Mutating a nanobody against a phage DUF2958 domain-containing protein

The target was a DUF2958 domain-containing protein from an uncultured Caudovirales phage.

Target sequence: METQKAKRKHQLLTQEIKAKLQPLYNSEKHPEMEAIAQVKFFSPYSQWTWYAIEFDGVDTFWGLVDGFEMEYGYFSYSELEAVSVFGGVPAVERDCYWSPRPVKEIEAEILSRAVRV

Starting nanobody, numbered sequentially rather than by an antibody scheme: QVQLVESGGGSVQAGGSLRLSCAASGRDFSTLVMAWFRQAPGKERENVAVIFPRGGSTYYAESVKGRFTISRDNAKNTVYLQMNSLKPEDTAVYYCAAEDLGGNVYESNEENIYWGQGTQVTVSS

Predicted starting complex, target first:
């Protein structure tokens, strides 16, 4: 590339993280198993946070999204990779200091903060 | 509408330091993504550094890492660029920029970017 483009400090998705993510629909097929969020992505210019639980191996995550509201849903790896500011500076980051956790614990923490505010 | 006014440019010998300032007005500064760009004659404008409003996140072009520091003071609505160990290659017009995303994480486009008038930095050997 001859044009200036910002390089991401840390890949959003590593092979190690891919190996830990469950396939899509695993939580629906196995409701007795505890769902674990394996990776946290965040926006350094908003309060948006994505907690990925499942991945199709290509592009589609399923997990907990804490945006305008907290919702479970699908979100795209390629869309997160494309979020940028100033025409090319990556603006979604992987939280490298965060460890996998049961999604119910994350949910409870988010709800506790919303009630107190 | 965001208005940006740069200051602090000038001439300096190689190895010297300068501090650029950019005062912002017209919008809540605490929600803006702030950046410095530069453009040397005959070259494309390039990003130098970015500072995000939350989390202390910053970005630096490879050519300035370790020498330049971007910072912000929300009480003064001002972003700074501390430039140390300056080289003749740093000679350019430096522009302050702001991007207002309006809370929309997935939207970024050039229409939401505001630019200052620029300030000249000249580094002589």
């Amino acid at each position: 590339m001859e044009t200036q483009k910002a390089k991401r400090k840390h890949q959003l998705l590593t092979q190690e993280i891919k190996a830990k993510l469950q396939p899509l629909y695993n939580s629906e097929k196995h409701p007795e198993m505890e769902a674990i969020a394996q990776v946290k992505f965040f926006s350094p210019y908003s309060q948006w946070t994505w907690y990925a639980i499942e991945f199709d191996g290509v592009d589609t995550f399923w997990g907990l999204v804490d945006g305008f509201e907290m919702e479970y849903g699908y979100f795209s790896y390629s869309e997160l990779e494309a979020v940028s500011v100033f025409g090319g500076v990556p603006a979604v980051e992987r939280d490298c200091y965060w460890s996998p956790r049961p999604v119910k614990e994350i949910e409870a923490e988010i709800l506790s903060r919303a009630v107190r505010v | 509408q965001v208005q940006l006014v740069e200051s602090g440019g000038g001439s300096v010998q190689a190895g010297g330091s300068l501090r650029l300032s950019c005062a912002a007005s017209g919008r809540d500064f605490s929600t803006l993504v702030m950046a410095w760009f530069r453009q040397a004659p005959g070259k494309e404008r390039e990003n130098v550094a970015v500072i995000f409003p939350r989390g202390g996140s910053t970005y630096y072009a490879e050519s300035v890492k370790g020498r330049f520091t971007i910072s912000r003071d929300n009480a003064k609505n001002t972003v700074y660029l501390q430039m140390n160990s300056l080289k003749p290659e740093d000679t350019a017009v430096y522009y302050c920029a702001a991007e207002d995303l309006g809370g929309n994480v997935y939207e970024s486009n050039e229409e939401n970017i505001y630019w200052g008038q620029g300030t000249q930095v000249t580094v002589s050997s």

All structures and binding outcomes here are computational predictions, and none was measured in an assay.

Trial 1. Y106S, in CDR3, was predicted to boost binding over the starting nanobody. The tyrosine had hydrogen-bonded to target W50 and rested against W50, E79, L80 and V83. Serine gave all of that up and formed a main-chain hydrogen bond with the backbone of target S84. Binder S108 also paired with that backbone, and binder E107 settled against target A82. The backbone bond to target Y45 passed from binder V105 to N104, while binder R54 lost touch with target Q47. Removing the ring probably let CDR3 lie closer along the target loop, which seems to have been worth more than the aromatic contacts. Y106S became the parent.

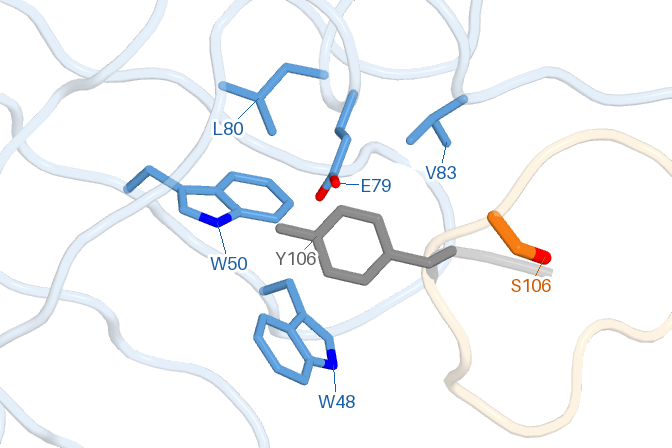
Y106S near target W48, W50, E79, L80 and V83, with the old side chain in gray, the new one in orange and target residues in blue. Throughout, dashed lines are the polar contacts of just the one model drawn; only those that persist from model to model count as bonds in the text.

Trial 2. M34F, in CDR1, left predicted binding essentially unchanged. Methionine only grazed target F86, and so did phenylalanine. This position in a nanobody usually points into the domain's own core, which may explain why a different hydrophobic side chain mattered so little. The parent kept M34.

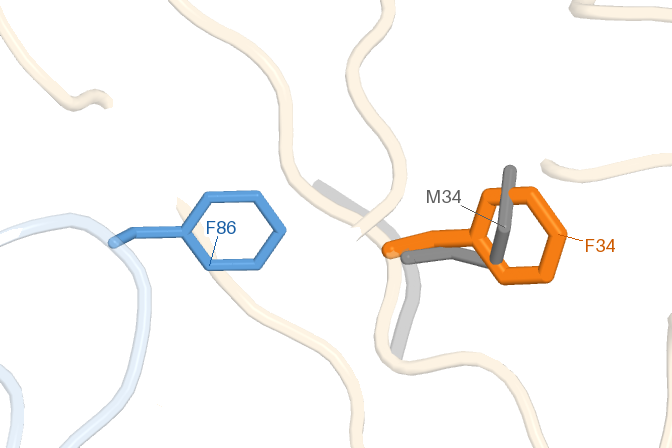
M34F shown with target F86.

Trial 3. F52Y, in CDR2, was predicted to diminish binding. The phenylalanine had sat among target P44, Y45, V85 and A91, a largely nonpolar patch. Tyrosine gained a hydrogen bond to the backbone of target P90 but no longer reached A91. Nearby, binder R54 lost both its packing and its backbone bond with target P44, and binder S57 lost its bond to target E93. Making room for the hydroxyl probably shifted CDR2, so the new bond came at the expense of established ones. F52 stayed.

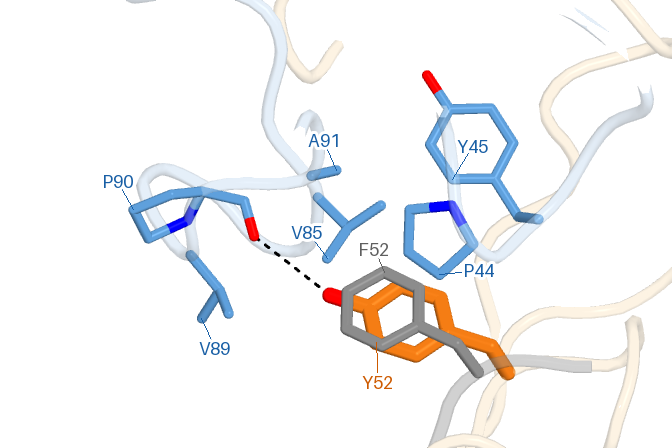
F52Y among target P44, Y45, V85, V89, P90 and A91.

Trial 4. With G103E, in CDR3, the prediction was a boost in binding. Glycine had offered just a backbone hydrogen bond to target W48. Glutamate preserved it, lay against target S46 and F68, and added a hydrogen bond to the backbone of target Q47. That suits a side chain with a slim aliphatic stem for packing and a carboxylate that can accept a bond from a backbone amide. The mutation joined Y106S in the parent.

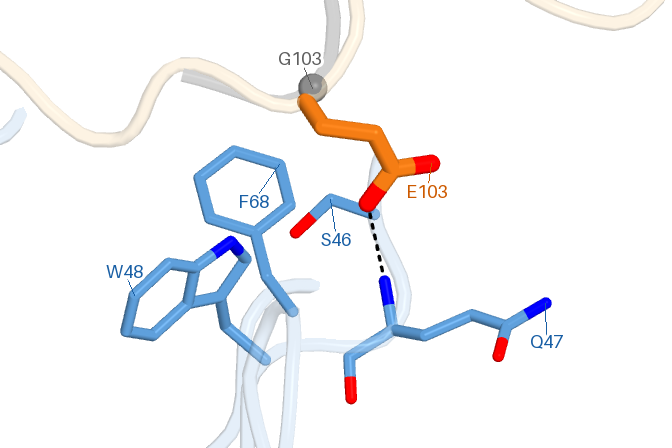
G103E beside target S46, Q47, W48 and F68.

Trial 5. S57N, in CDR2, was predicted to diminish binding relative to the new parent. Serine had hydrogen-bonded to target E93. Asparagine did so too, and it also packed against target P44 and E93. The contacts did not explain the loss, although the larger amide may have fitted less comfortably than a short hydroxyl. Serine was retained.

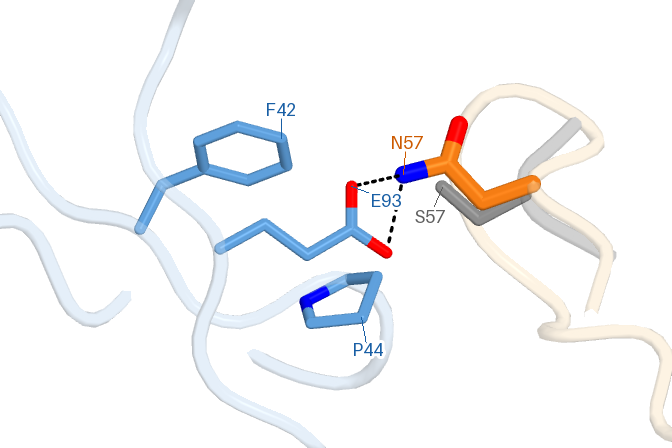
S57N near target F42, P44 and E93.

Trial 6. For Y59V, also in CDR2, predicted binding was sharply diminished. The tyrosine had leaned on target V89, and the valine variant gave no reliable model of the complex, so there were no new contacts to compare. Valine is hydrophobic but short, and it probably could not cover V89 as the broad ring had. The parent kept Y59.

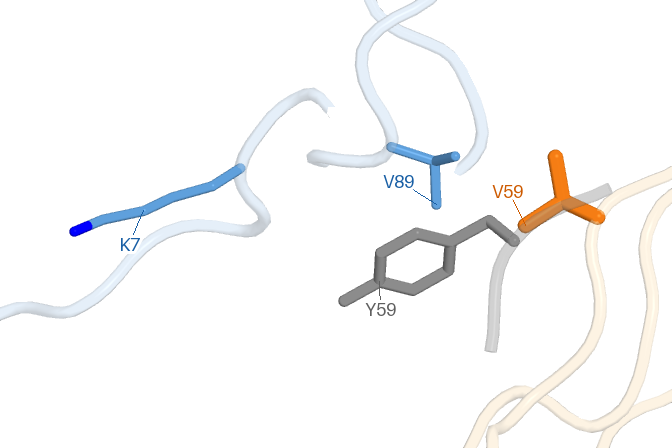
Y59V with target K7 and V89.

Trial 7. R54Y, in CDR2, was predicted to diminish binding greatly. Arginine had run along target P44, Y45 and S46, hydrogen-bonding to the backbones of P44 and S46. Tyrosine held on to the packing and the P44 bond and also reached target Q47, while binder L101 picked up target V85. However, the S46 bond disappeared, binder S57 let go of target E93, and binder E103 lost its S46 packing and its Q47 backbone bond. The rigid ring seems to have disturbed a polar network shared by CDR2 and CDR3. The mutation was dropped.

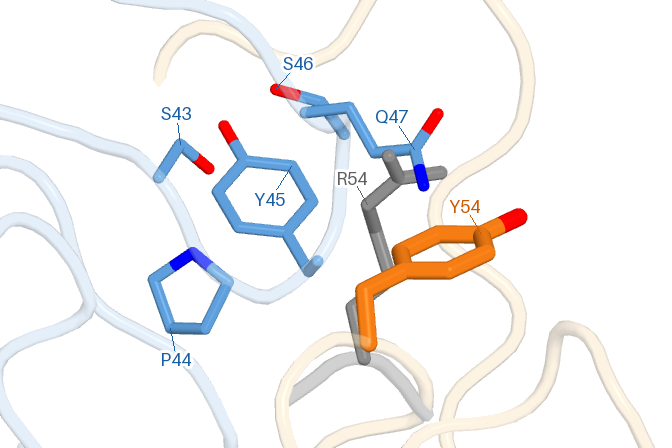
R54Y alongside target S43, P44, Y45, S46 and Q47.

Trial 8. E103I, in CDR3, was predicted to diminish binding severely. Glutamate had packed on target S46 and F68 and bonded to Q47 and W48, whereas the isoleucine variant could not be placed on the target with confidence. Isoleucine has no polar tip for the Q47 backbone, but neither had the original glycine, which was tolerated. Its branched bulk close to the main chain was therefore a likely additional problem. E103 stayed.

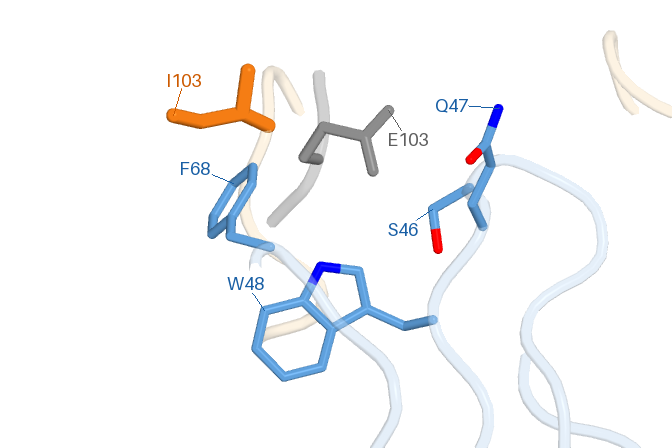
E103I next to target S46, Q47, W48 and F68.

Trial 9. Predicted binding was greatly diminished by P53E, in CDR2. The proline had rested against target Y45, and no dependable bound structure emerged with glutamate. Proline stacks well on aromatic rings and restricts the backbone, here between the contact residues F52 and R54 of the binder. A flexible, charged replacement plausibly removed both benefits. Proline remained in the parent.

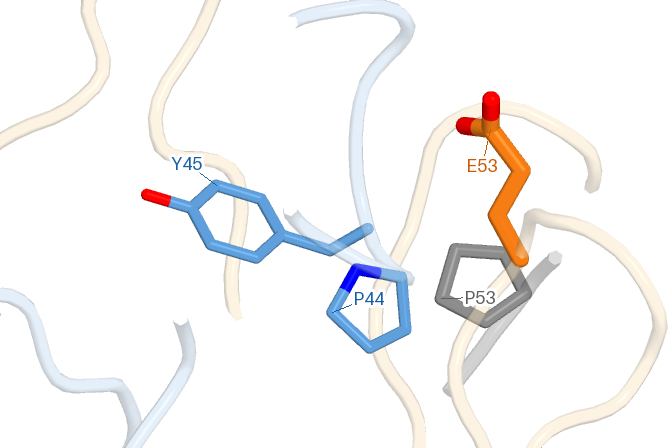
P53E with target P44 and Y45.

Trial 10. V33I, in CDR1, was predicted to boost binding. Isoleucine touched the same target residues as valine had, namely Y45, V85 and F86. The only new contact was elsewhere, where binder E103 now packed against target Q47. The extra methylene probably filled this hydrophobic cluster more snugly while keeping the branched shape, though the contacts alone could not show that. V33I was carried forward with Y106S and G103E.

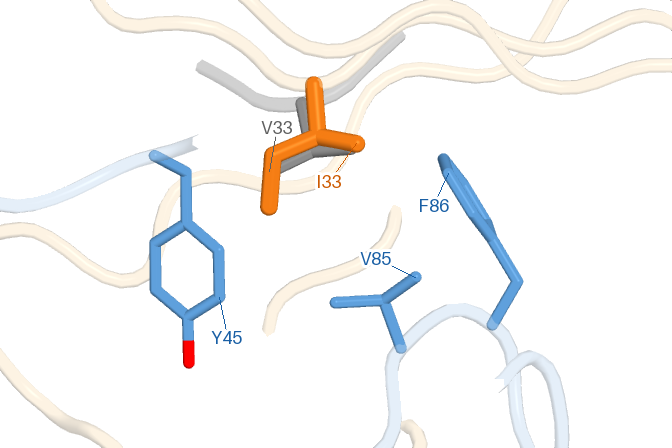
V33I against target Y45, V85 and F86.

Trial 11. E103Y, in CDR3, was predicted to diminish binding by a wide margin. Tyrosine still lay against target S46 and F68, but it lost the Q47 packing and the hydrogen bonds to Q47 and W48. Even glycine had managed the W48 bond, which suggests that the ring pushed the binder's main chain out of position. Together with the isoleucine result, this pointed to a site that disfavors bulk and rewards a slender hydrogen-bond acceptor. The parent was unchanged.

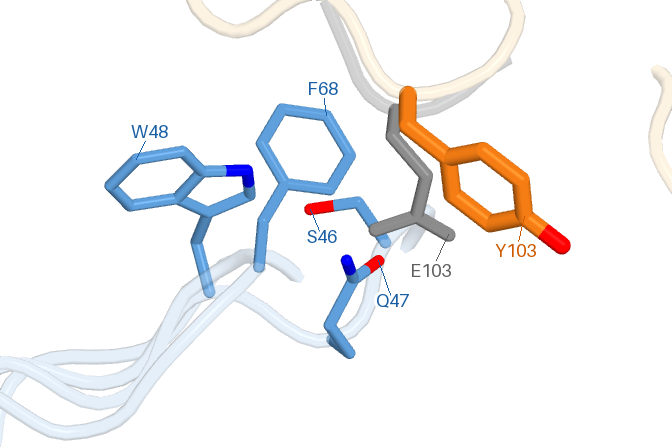
E103Y near target S46, Q47, W48 and F68.

Trial 12. R54S, in CDR2, was predicted to diminish binding drastically. Where arginine had followed target P44, Y45 and S46, the serine variant yielded no trustworthy binding mode. Serine was probably too short to cover that stretch or to bond to the S46 backbone. Since tyrosine had also fared badly, size alone was unlikely to be the requirement. Arginine was kept.

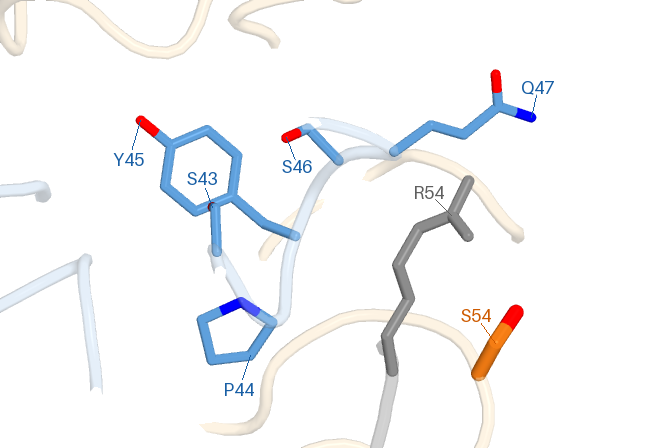
R54S shown with target S43, P44, Y45, S46 and Q47.

Trial 13. After E107Y, in CDR3, modelled binding was diminished. Glutamate had only brushed target A82, V83 and S84, and tyrosine brushed S84 alone. The clearer changes were at other binder positions: S106 lost its backbone pairing with target S84, V105 came away from target V83, and E103 came away from target Q47. A residue with little direct contact apparently still influenced how CDR3 lay on the target. The mutation was not adopted.

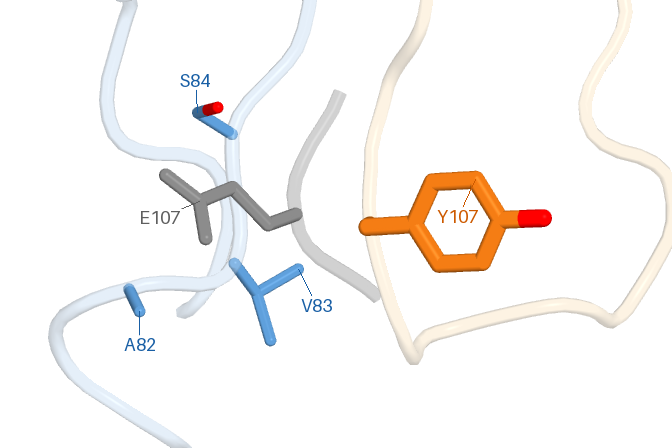
E107Y close to target A82, V83 and S84.

Trial 14. R54N, in CDR2, was predicted to diminish binding. Asparagine preserved arginine's hydrogen bonds to the backbones of target P44 and S46, along with the packing on P44 and Y45. It no longer packed on S46, and binder E103 lost contact with target Q47. Keeping the S46 bond may be why it suffered less than tyrosine or serine, while its shorter reach may be why it fell behind arginine. R54 stayed.

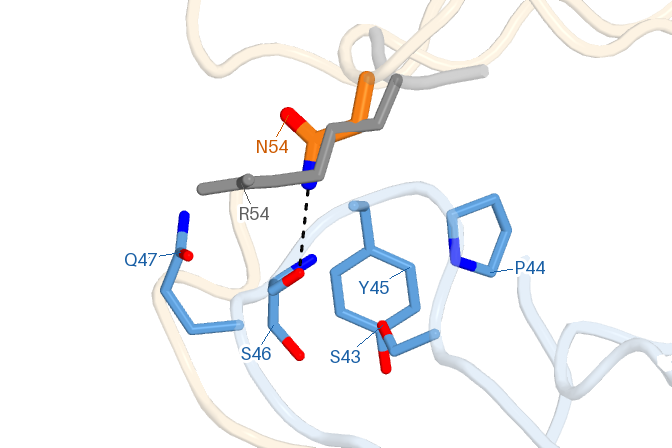
R54N beside target S43, P44, Y45, S46 and Q47.

Trial 15. R54K, in CDR2, made no appreciable difference to predicted binding. Lysine reproduced arginine's packing along target P44, Y45 and S46 and its bonds to the P44 and S46 backbones. Taken together, the variants at this position suggested a need for a long, flexible side chain ending in a hydrogen-bond donor. They did not separate that shape from the positive charge that lysine and arginine share. With nothing gained, the parent kept arginine.

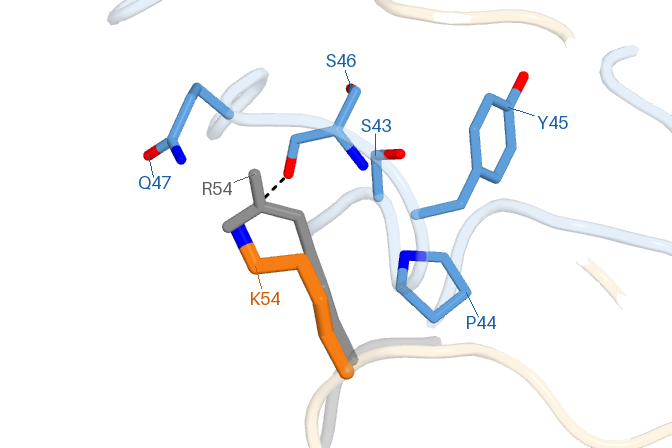
R54K along target S43, P44, Y45, S46 and Q47.

Trial 16. P53V, in CDR2, was predicted to diminish binding steeply. Proline had packed against target Y45, and the valine variant, like the glutamate one, produced no convincing complex. Valine is nonpolar and about the size of proline, so charge could not account for both results. The proline ring itself probably mattered, through its fit on Y45 or its hold on the loop's shape. P53 was retained.

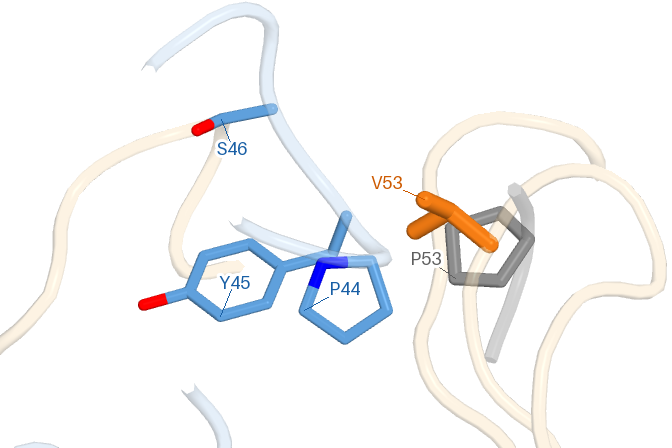
P53V laid onto the parent's pose, with target P44, Y45 and S46.

Trial 17. T58D, in CDR2, was predicted to boost binding. Threonine had made only glancing contact with target K9, and aspartate had no consistent target contact at all. The gains were on either side of it, where binder S57 added a backbone hydrogen bond to target E93 and binder Y59 packed against target K7. The effect was probably indirect, through a small adjustment of this part of CDR2. Longer-range attraction to the target's lysines may have helped, but no salt bridge appeared. T58D was kept.

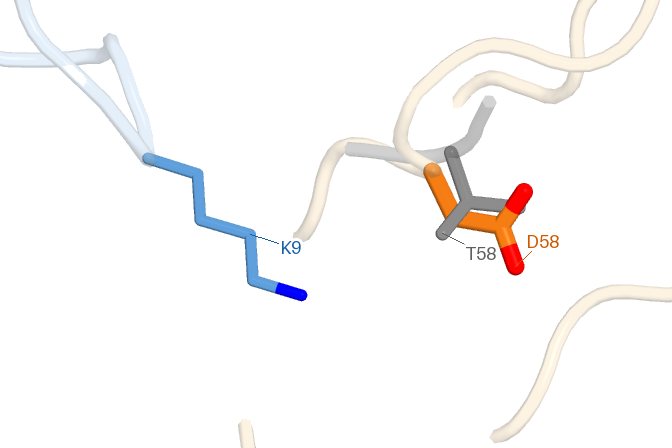
T58D shown with target K9.

The best design overall combined V33I, T58D, G103E and Y106S. It was predicted to bind far better than the starting nanobody, and its interface was modelled with confidence.

Final sequence: QVQLVESGGGSVQAGGSLRLSCAASGRDFSTLIMAWFRQAPGKERENVAVIFPRGGSDYYAESVKGRFTISRDNAKNTVYLQMNSLKPEDTAVYYCAAEDLGENVSESNEENIYWGQGTQVTVSS

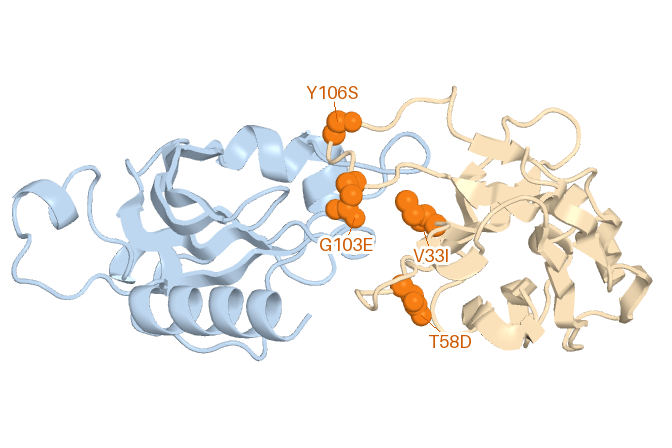
The final complex, with the target in pale blue, the nanobody in pale orange and the side chains that differ from the start as orange spheres.

The predictions favored a binder that covers the target's Y45, V85, F86 and V89 with hydrophobic side chains. Binder I33 bridged Y45, V85 and F86, and did better than valine. Binder A35, F37, V50, A97, E99 and I113 surrounded F86, though none of them was varied. In CDR2, the preference was for phenylalanine at 52, proline at 53 against target Y45, and tyrosine at 59 over target V89 and K7.

Around that core, the predictions favored hydrogen bonds, many of them to the target's backbone. That meant arginine or lysine at binder position 54 along target P44 to S46, and glutamate at 103 for target Q47 and W48. Serine was preferred at 57 for target E93, and at 106, where it paired with target S84 alongside binder S108. Aspartate at 58 appeared to help through its neighbors.

The changes to avoid, on these predictions, were replacing binder P53, shortening R54 to serine or asparagine, cutting Y59 down to valine, and putting isoleucine at 103 or asparagine at 57. Tyrosine was disfavored at 52, 54, 103, 106 and 107, in most cases alongside the loss of hydrogen bonds between the binder loops and the target's backbone.